Designing a nanobody against 7,8-dihydroneopterin aldolase

The starting design is a nanobody (VHH) that sits across two stretches of 7,8-dihydroneopterin aldolase from Actinomycetota, using its three CDR loops and part of its framework. All structures and binding outcomes described here are computed, and none was measured in a laboratory.

Target sequence: MSTDSITLTGLRVNAHHGLYDFERENGQDFVIDVTVWLDLSGASDSIDRTINYGELAVEVTDAVATNPVDLIETVAERVAAVVLAHEAAERVQVTVHKPEAPIPVPFTDVAVTLTRSRPARVHA

Starting nanobody: EVQLVESGGGLVQPGRSLTLSCAASGFLVKDYLMGWYRQAPGKQRELVAAIIERHLMYADSVKGRFTISRDNAKNSIYLQMNSLRPEDTALYYCAAKEPGTKIFYWGQGTQVTVSS

Computed backbone of the complex, before any changes:
């Protein structure tokens, strides 16, 4: 697995994920961090040989902004799948922050982090 | 202006019951995360019970003995405290968390003392 990576940090997306009616109706901001591992050694100053982080940011933003779900774990899985759809991506770490979560104690932030790797190839 | 007014505290013997009330104004309790908290002398304030929409949460130490409820018509929440123990002695606060923010509003508290 490559040790090179591209990182998108602090993608802020208003979305309607959550268990409670007010979350689904009103929405709230989520913050997304993504690190994707890929081989950057052969890029040769060519966008075609790497992952376009501008396109990636838009794809992640769109995936988070739509199709509300109950759990931020589910949001994180969805984002990971979007990133791994890029064939160059070998592994991804996704953090989904929910700083306005309706938790009954004072807190600064709550987040879920998961890491996923490309499945082993089935022969062609 | 947001206000929370607790009532119903007092001195009770162990094993007895007590009901706390919290009347809210300035917002609708149905729209907020509402909770009961307590602070014993020399200890940090701790969550006792909370209600948001149809979901209830309880501290492990009070499960099965305490029940939180909400009356939207009276814009109030309640804490039914059964099988009271000396360890339940504390100043009990009502609080409300505005949805989509980190802001909590607190009442002044009502004293519950459980003693022989």
């Amino acid at each position: 697995m490559s040790t090179d990576s591209i990182t998108l940090t602090g993608l802020r997306v208003n979305a309607h994920h959550g268990l409670y009616d007010f979350e689904r109706e009103n929405g709230q901001d989520f913050v997304i961090d993504v690190t994707v591992w890929l081989d950057l050694s052969g890029a040769s100053d060519s966008i075609d040989r790497t992952i376009n982080y501008g396109e990636l940011a838009v794809e992640v933003t769109d995936a988070v902004a739509t199709n509300p779900v109950d759990l931020i774990e589910t949001v994180a899985e969805r984002v990971a799948a979007v990133v791994l759809a890029h064939e160059a991506a070998e592994r991804v770490q996704v953090t989904v922050h929910k700083p306005e979560a309706p938790i009954p104690v004072p807190f600064t932030d709550v987040a879920v982090t998961l890491t996923r790797s490309r499945p082993a190839r089935v022969h062609a | 202006e947001v206000q929370l007014v607790e009532s119903g505290g007092g001195l009770v013997q162990p094993g007895r019951s007590l009901t706390l009330s919290c009347a809210a104004s300035g917002f609708l309790v149905k729209d907020y995360l509402m909770g009961w908290y307590r602070q014993a002398p020399g200890k940090q304030r701790e969550l006792v019970a909370a209600i948001i929409e149809r979901h209830l949460m309880y501290a492990d130490s009070v499960k099965g003995r305490f029940t939180i409820s909400r009356d939207n018509a009276k814009n109030s929440i309640y804490l039914q405290m059964n099988s009271l123990r000396p360890e339940d002695t504390a100043l009990y606060y009502c609080a409300a968390k505005e949805p989509g923010t980190k802001i909590f509003y607190w009442g002044q508290g009502t004293q519950v003392t459980v003693s022989s």

Residues are numbered sequentially along each chain, not by an antibody scheme. One target stretch runs from loop residues L19 and Y20 into helical D21 and F22, and is met by the binder's CDR2 residues I52, E53, R54 and H55 and its CDR3 residue P99. The other is a proline-rich loop from E100 to F107. Target P104 lies among binder L33, Y37, L47, A50, M57 and F104, while binder Y37, K97 and K102 form hydrogen bonds to the backbone in and beside this loop.

1. What does R54I, in CDR2, do to predicted binding? Result: It is weaker than for the starting design. Binder R54 forms a salt bridge with target D21, and the isoleucine variant cannot be placed reliably on the target. Losing the positive partner for that aspartate is a likely cause. R54 stays.

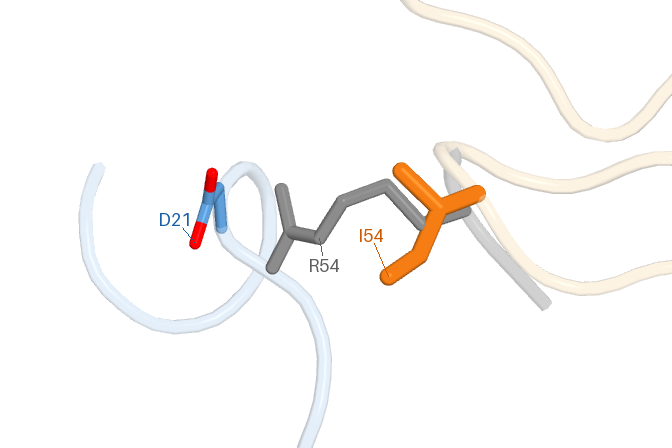
R54I is shown beside target D21, with the old side chain in gray, the new one in orange and the target in blue. Dashes in these pictures mark polar contacts in a single prediction; the text counts only contacts that most of the models share.

2. How does I52L, also in CDR2, compare with the starting design? Result: The variant is expected to be a stronger binder and becomes the running best. Binder I52 touches target Y20, F22 and P102, whereas leucine touches only Y20 and P102. The contacts do not explain the gain, though moving the branch away from the backbone may allow an easier fit.

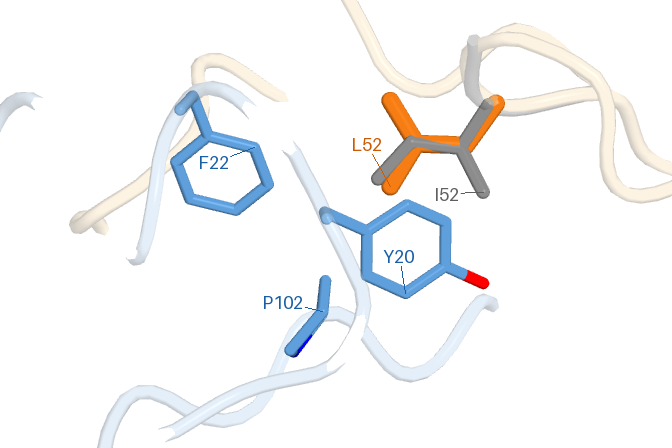
I52L is shown with target Y20, F22 and P102.

3. What happens when L33F, E53R and F104H are made together? Result: Predicted binding is far weaker, and none is kept. In the running best, binder L33 lies against target P102, I103 and P104, binder E53 hydrogen-bonds to the backbone of target D21 and F22, and binder F104 covers target P104 through P106. The variant has no dependable modelled position. Added bulk, reversed charge and a more polar ring could each contribute.

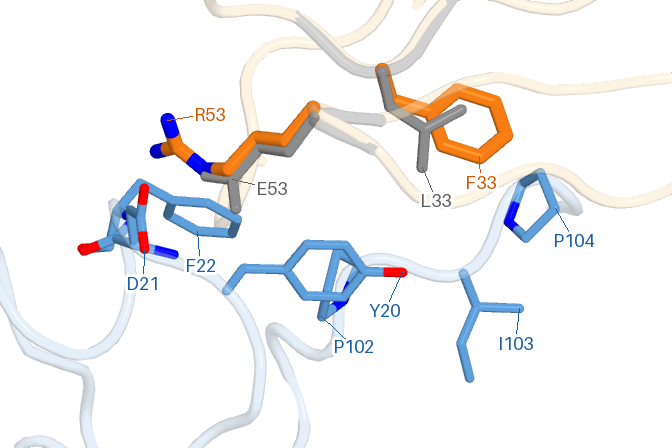
E53R and L33F are laid onto the earlier design's pose, near target Y20 to F22 and P102 to P104.

4. How do the CDR2 changes A50I, E53K and M57L fare as a set? Result: They are predicted to be severely damaging and are dropped. Binder A50 and M57 flank target P104, and binder E53 meets target Y20 to F22, but the variant's placement is uncertain. Crowding the proline or losing the glutamate's hydrogen bonds might be responsible, and the effects cannot be separated.

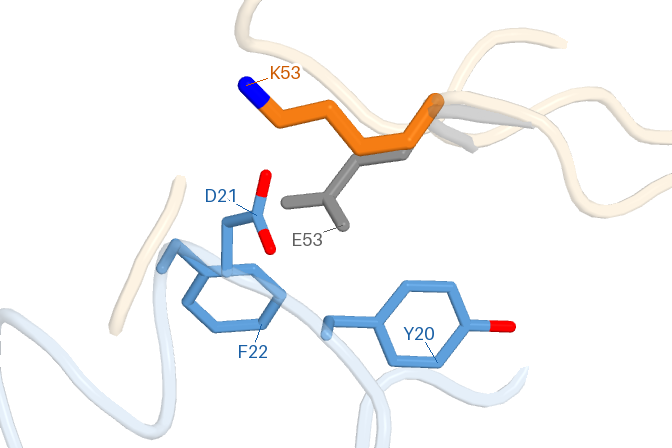
E53K is laid onto the earlier design's pose, beside target Y20, D21 and F22.

5. What is the effect of P99L in the binder's CDR3? Result: It is predicted to be advantageous and joins I52L in the running best. Both proline and leucine rest against target F22. Since the partner is the same, the benefit may come from leucine fitting the aromatic ring better, or from a less constrained backbone.

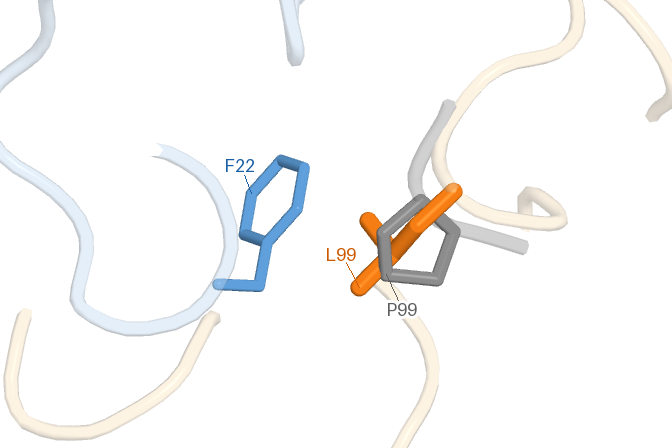
Binder P99L is shown with target F22.

6. How does the design respond to L33V in CDR1? Result: Predicted binding is weaker, so L33 stays. Valine still reaches target P102 and P104 but misses I103. Binder K97 now leans on target I103, yet loses the hydrogen bonds it makes in the running best to the backbone of A101 and I103. Leucine's extra length appears to help seat this loop.

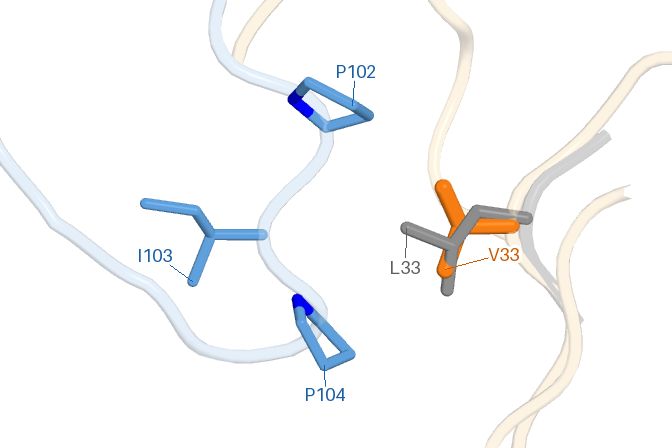
L33V is shown with target P102, I103 and P104.

7. What follows from K102N in CDR3? Result: The change is predicted to be tolerated, with binding about the same, and is not carried forward. The binder's lysine touches target T108 and bonds to its backbone, while asparagine bonds to the backbone of F107. Binder K97 also loses its bond to target A101. One backbone attachment seems to serve about as well as the other.

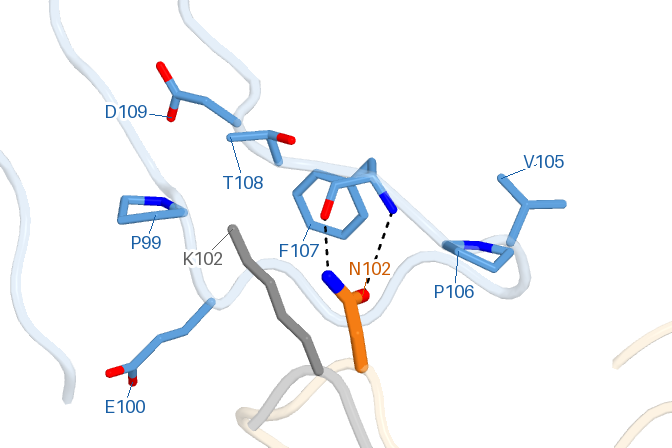
K102N is shown with target P99, E100 and V105 through D109.

8. Does F104L, in CDR3, alter predicted binding? Result: The variant is expected to be a weaker binder and is set aside. The binder's phenylalanine spans target P104, V105 and P106, whereas leucine makes no lasting contact, and the bond from binder K97 to target A101 disappears. Aromatic rings stack well against prolines, which may be why a smaller aliphatic group falls short.

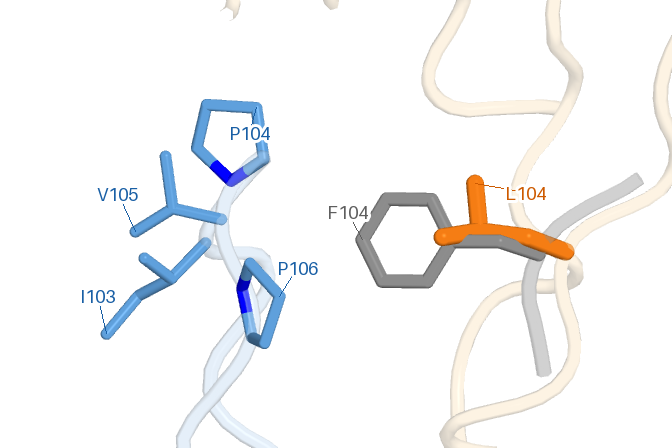
Binder F104L is shown with target I103 through P106.

9. What does L99I do in CDR3? Result: It is predicted to be damaging, and the binder keeps L99. Either isomer touches target F22, so the contacts alone give no explanation. Isoleucine branches next to the backbone and may meet the ring at a less suitable angle.

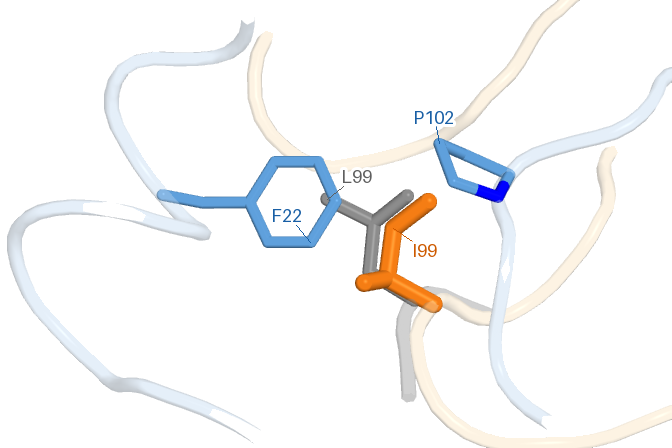
L99I is shown with target F22 and P102.

10. How does E53D, in CDR2, compare with the running best? Result: Predicted binding is far weaker, and E53 stays. Aspartate still touches target Y20 and D21 and bonds to the D21 backbone, but the bond to the F22 backbone is gone. Binder L47 gains contact with target V105. Both acids sit near the negative charge of target D21, so the difference is probably reach, with glutamate long enough to accept hydrogen bonds from both backbone positions.

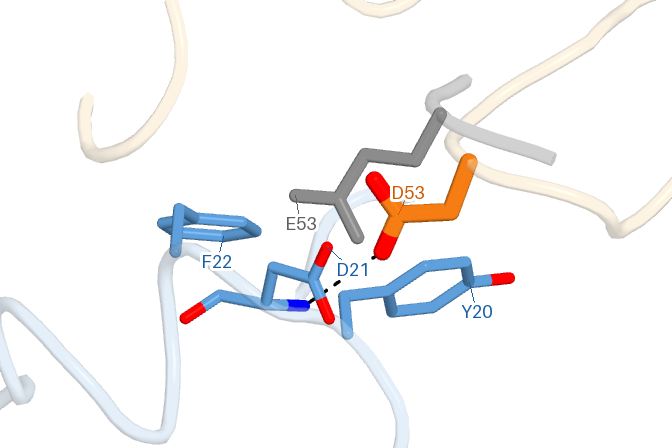
E53D is shown with target Y20, D21 and F22.

11. What about an aromatic residue at the same position, E53F? Result: This variant is expected to be a much weaker binder and is discarded. No trustworthy arrangement on the target emerges. Phenylalanine removes the like charge near target D21 but cannot replace glutamate's bonds to the D21 and F22 backbone, suggesting that those bonds outweigh any repulsion.

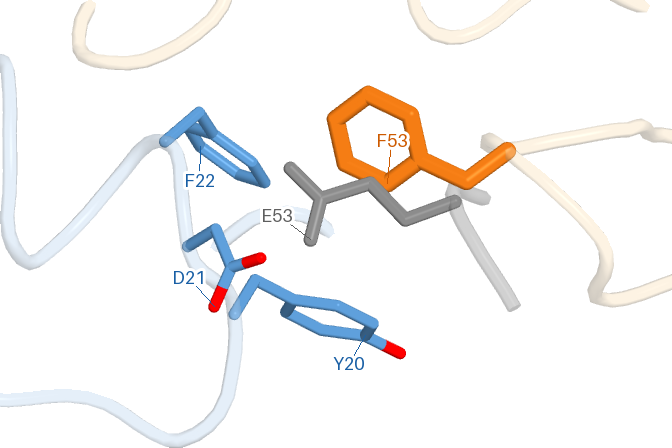
E53F is shown with target Y20, D21 and F22.

12. What happens when H55R, L56P and K102N are combined? Result: Predicted binding is stronger, and all three enter the running best. Binder R55 reaches target L19 as well as Y20, which histidine already touches. Binder position 56 has no stable target contact before or after. Binder N102 gives up the lysine's hold on target T108 for contact with P106 and a bond to the F107 backbone. Elsewhere, binder L52 gains target F22, and binder K97 loses its bond to target A101. No single change can take the credit.

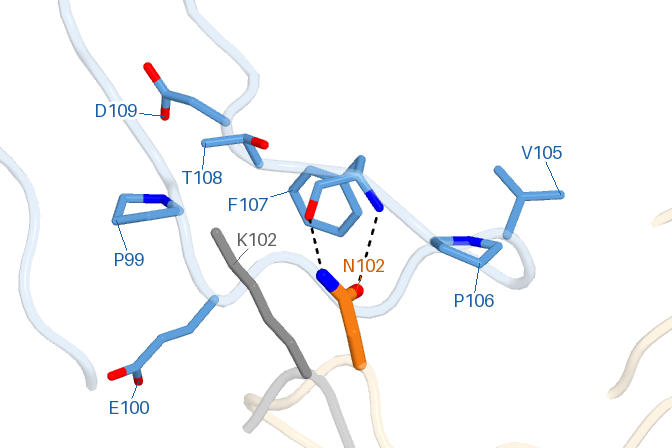
K102N is shown with target P99, E100 and V105 through D109.

13. What is the effect of restoring histidine with R55H? Result: Predicted binding is about the same, and the running best keeps R55. Histidine holds on to target Y20 and lets go of L19. The L19 contact therefore seems to add little, and arginine is unlikely to explain the previous gain by itself.

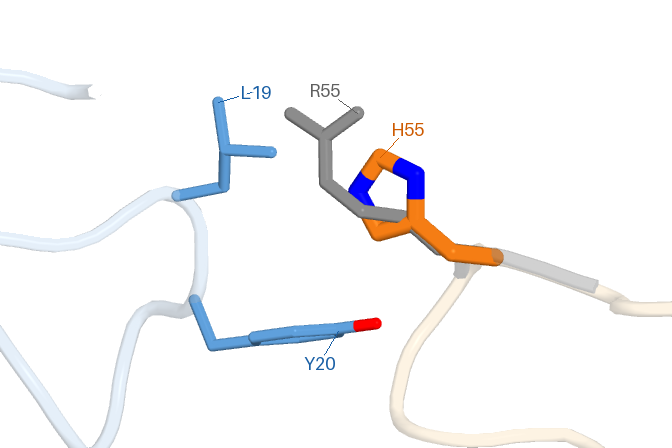
R55H is shown with target L19 and Y20.

14. How does L52F fare in CDR2? Result: It is predicted to be severely damaging, so L52 stays. Leucine now bridges target Y20, F22 and P102, while phenylalanine meets only the aromatic pair. Binder L99 picks up target P102, and binder F104 loses target P104. The larger ring may disturb how the nanobody sits across the two stretches.

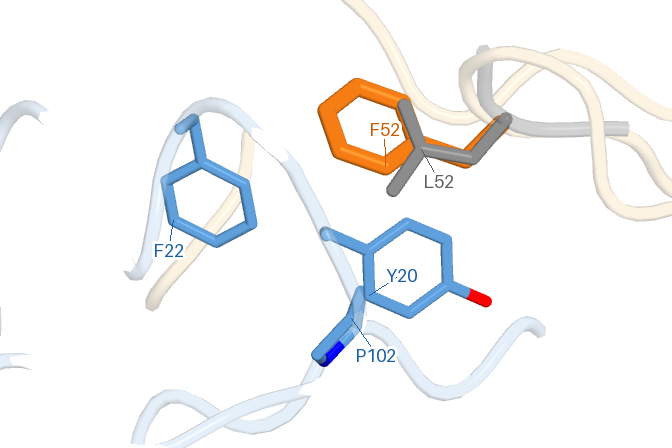
L52F is shown with target Y20, F22 and P102.

15. What does R55Y do in CDR2? Result: It is predicted to be tolerated, with no clear difference, and is not adopted. Tyrosine lies against target L19 and Y20 just as arginine does. With histidine also comparable, this position seems to need surface against Y20 more than a particular charge.

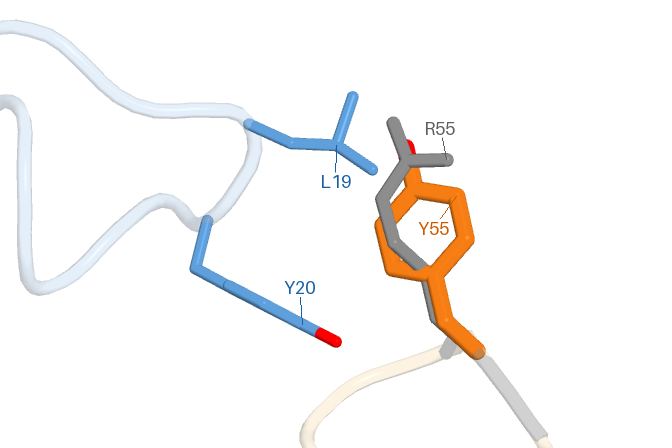
R55Y is shown with target L19 and Y20.

16. How does L52V compare with the running best? Result: The variant is expected to be a far weaker binder and is not kept. Valine retains target Y20 but loses F22 and P102. It is probably too short to span the gap that leucine fills, and the isoleucine and phenylalanine variants suggest that shape matters here along with size.

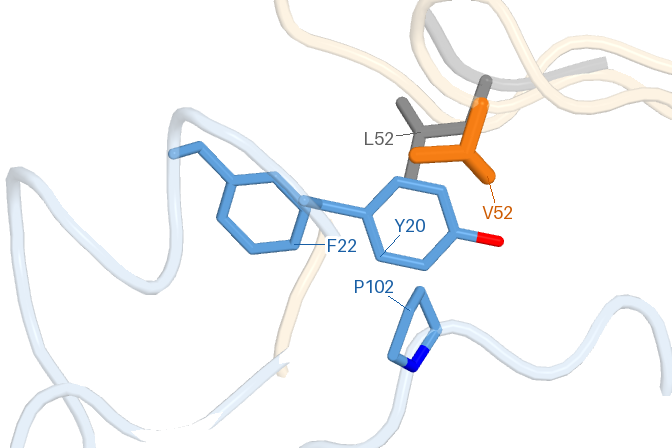
L52V is shown with target Y20, F22 and P102.

17. What follows from making L52Y, E53T and M57W together? Result: Predicted binding is much weaker, and the running best stands. The changes replace the binder's leucine between target Y20, F22 and P102, its glutamate at the helical backbone and its methionine beside target P104. The variant cannot be positioned with confidence. Oversized rings and a short threonine are plausible causes, but none is isolated.

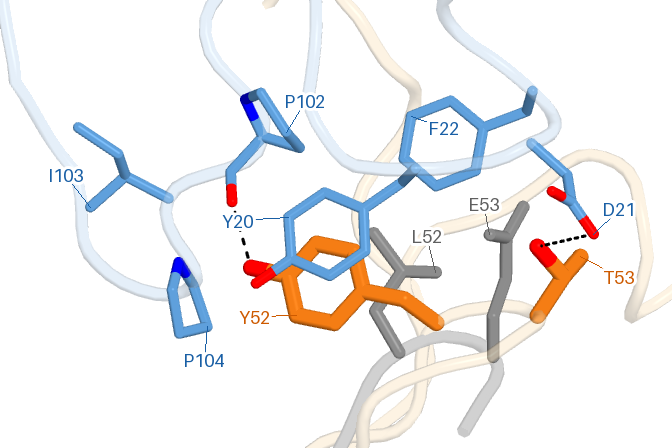
L52Y and E53T are shown with target Y20 to F22 and P102 to P104.

18. How do the CDR3 changes K97V, G100H and N102V fare as a set? Result: They are predicted to be severely damaging and are dropped. In the running best, binder K97 and N102 bond to the backbone of target I103 and F107, respectively, and binder G100 grazes target E100. The variant sits differently: its V97 has no consistent partner, its H100 bonds to target E77, and its V102 meets target L84 and R116. Valine side chains cannot form hydrogen bonds, which may release the loop, though the histidine could also contribute.

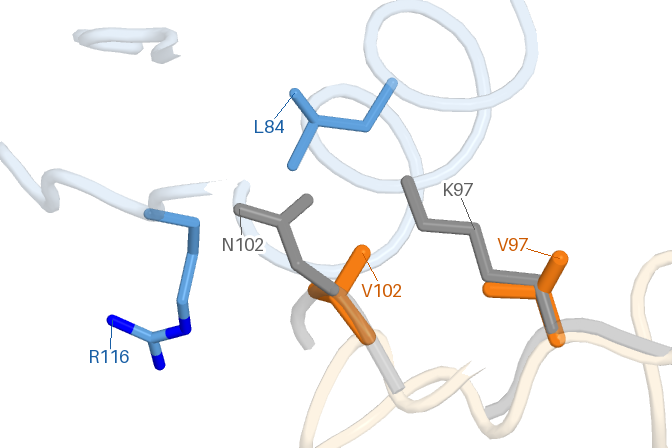
N102V and K97V are shown with target L84 and R116, with the old binder laid onto the new pose.

The best design overall is variant 12, which carries I52L, H55R, L56P, P99L and K102N. Its predicted binding is far stronger than that of the starting design, and its interface is modelled with moderate confidence.

Final nanobody: EVQLVESGGGLVQPGRSLTLSCAASGFLVKDYLMGWYRQAPGKQRELVAAILERRPMYADSVKGRFTISRDNAKNSIYLQMNSLRPEDTALYYCAAKELGTNIFYWGQGTQVTVSS

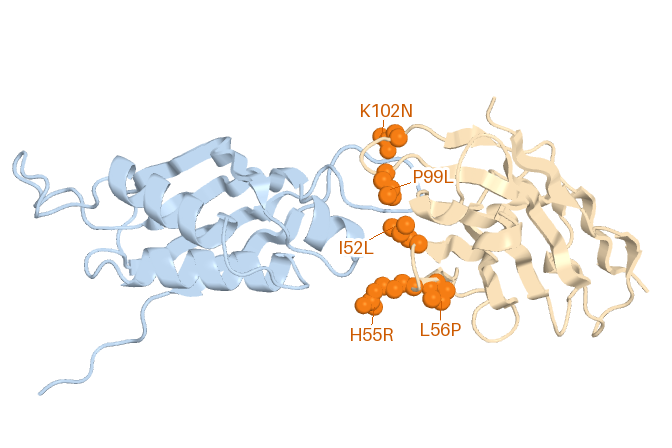
The whole final complex is shown with the target in pale blue, the binder in pale orange and the side chains that differ from the start as orange spheres.

Around target Y20, D21 and F22, the predictions favor a binder with glutamate at 53 to reach the helical backbone and arginine at 54 to pair with D21. They favor leucine at binder position 52, bridging the target's aromatic rings and P102, and leucine at 99 against target F22. Binder position 55 is permissive, accepting histidine, arginine or tyrosine.

Along the target's proline-rich loop, they favor leucine at binder position 33 and phenylalanine at 104, with backbone hydrogen bonds from lysine at 97 and asparagine or lysine at 102. Binder Y37, L47, A50 and M57 complete the seat for target P104, although these, like binder P56 and K97, are not tested individually.

The predictions argue against shortening or replacing binder E53, exchanging R54 for a hydrophobic residue, shrinking positions 33 or 104, placing isoleucine at 99, or using an aromatic or beta-branched residue at 52. Even conservative swaps can carry a large predicted cost on this target, so side-chain length and branching deserve as much attention as charge and hydrophobicity.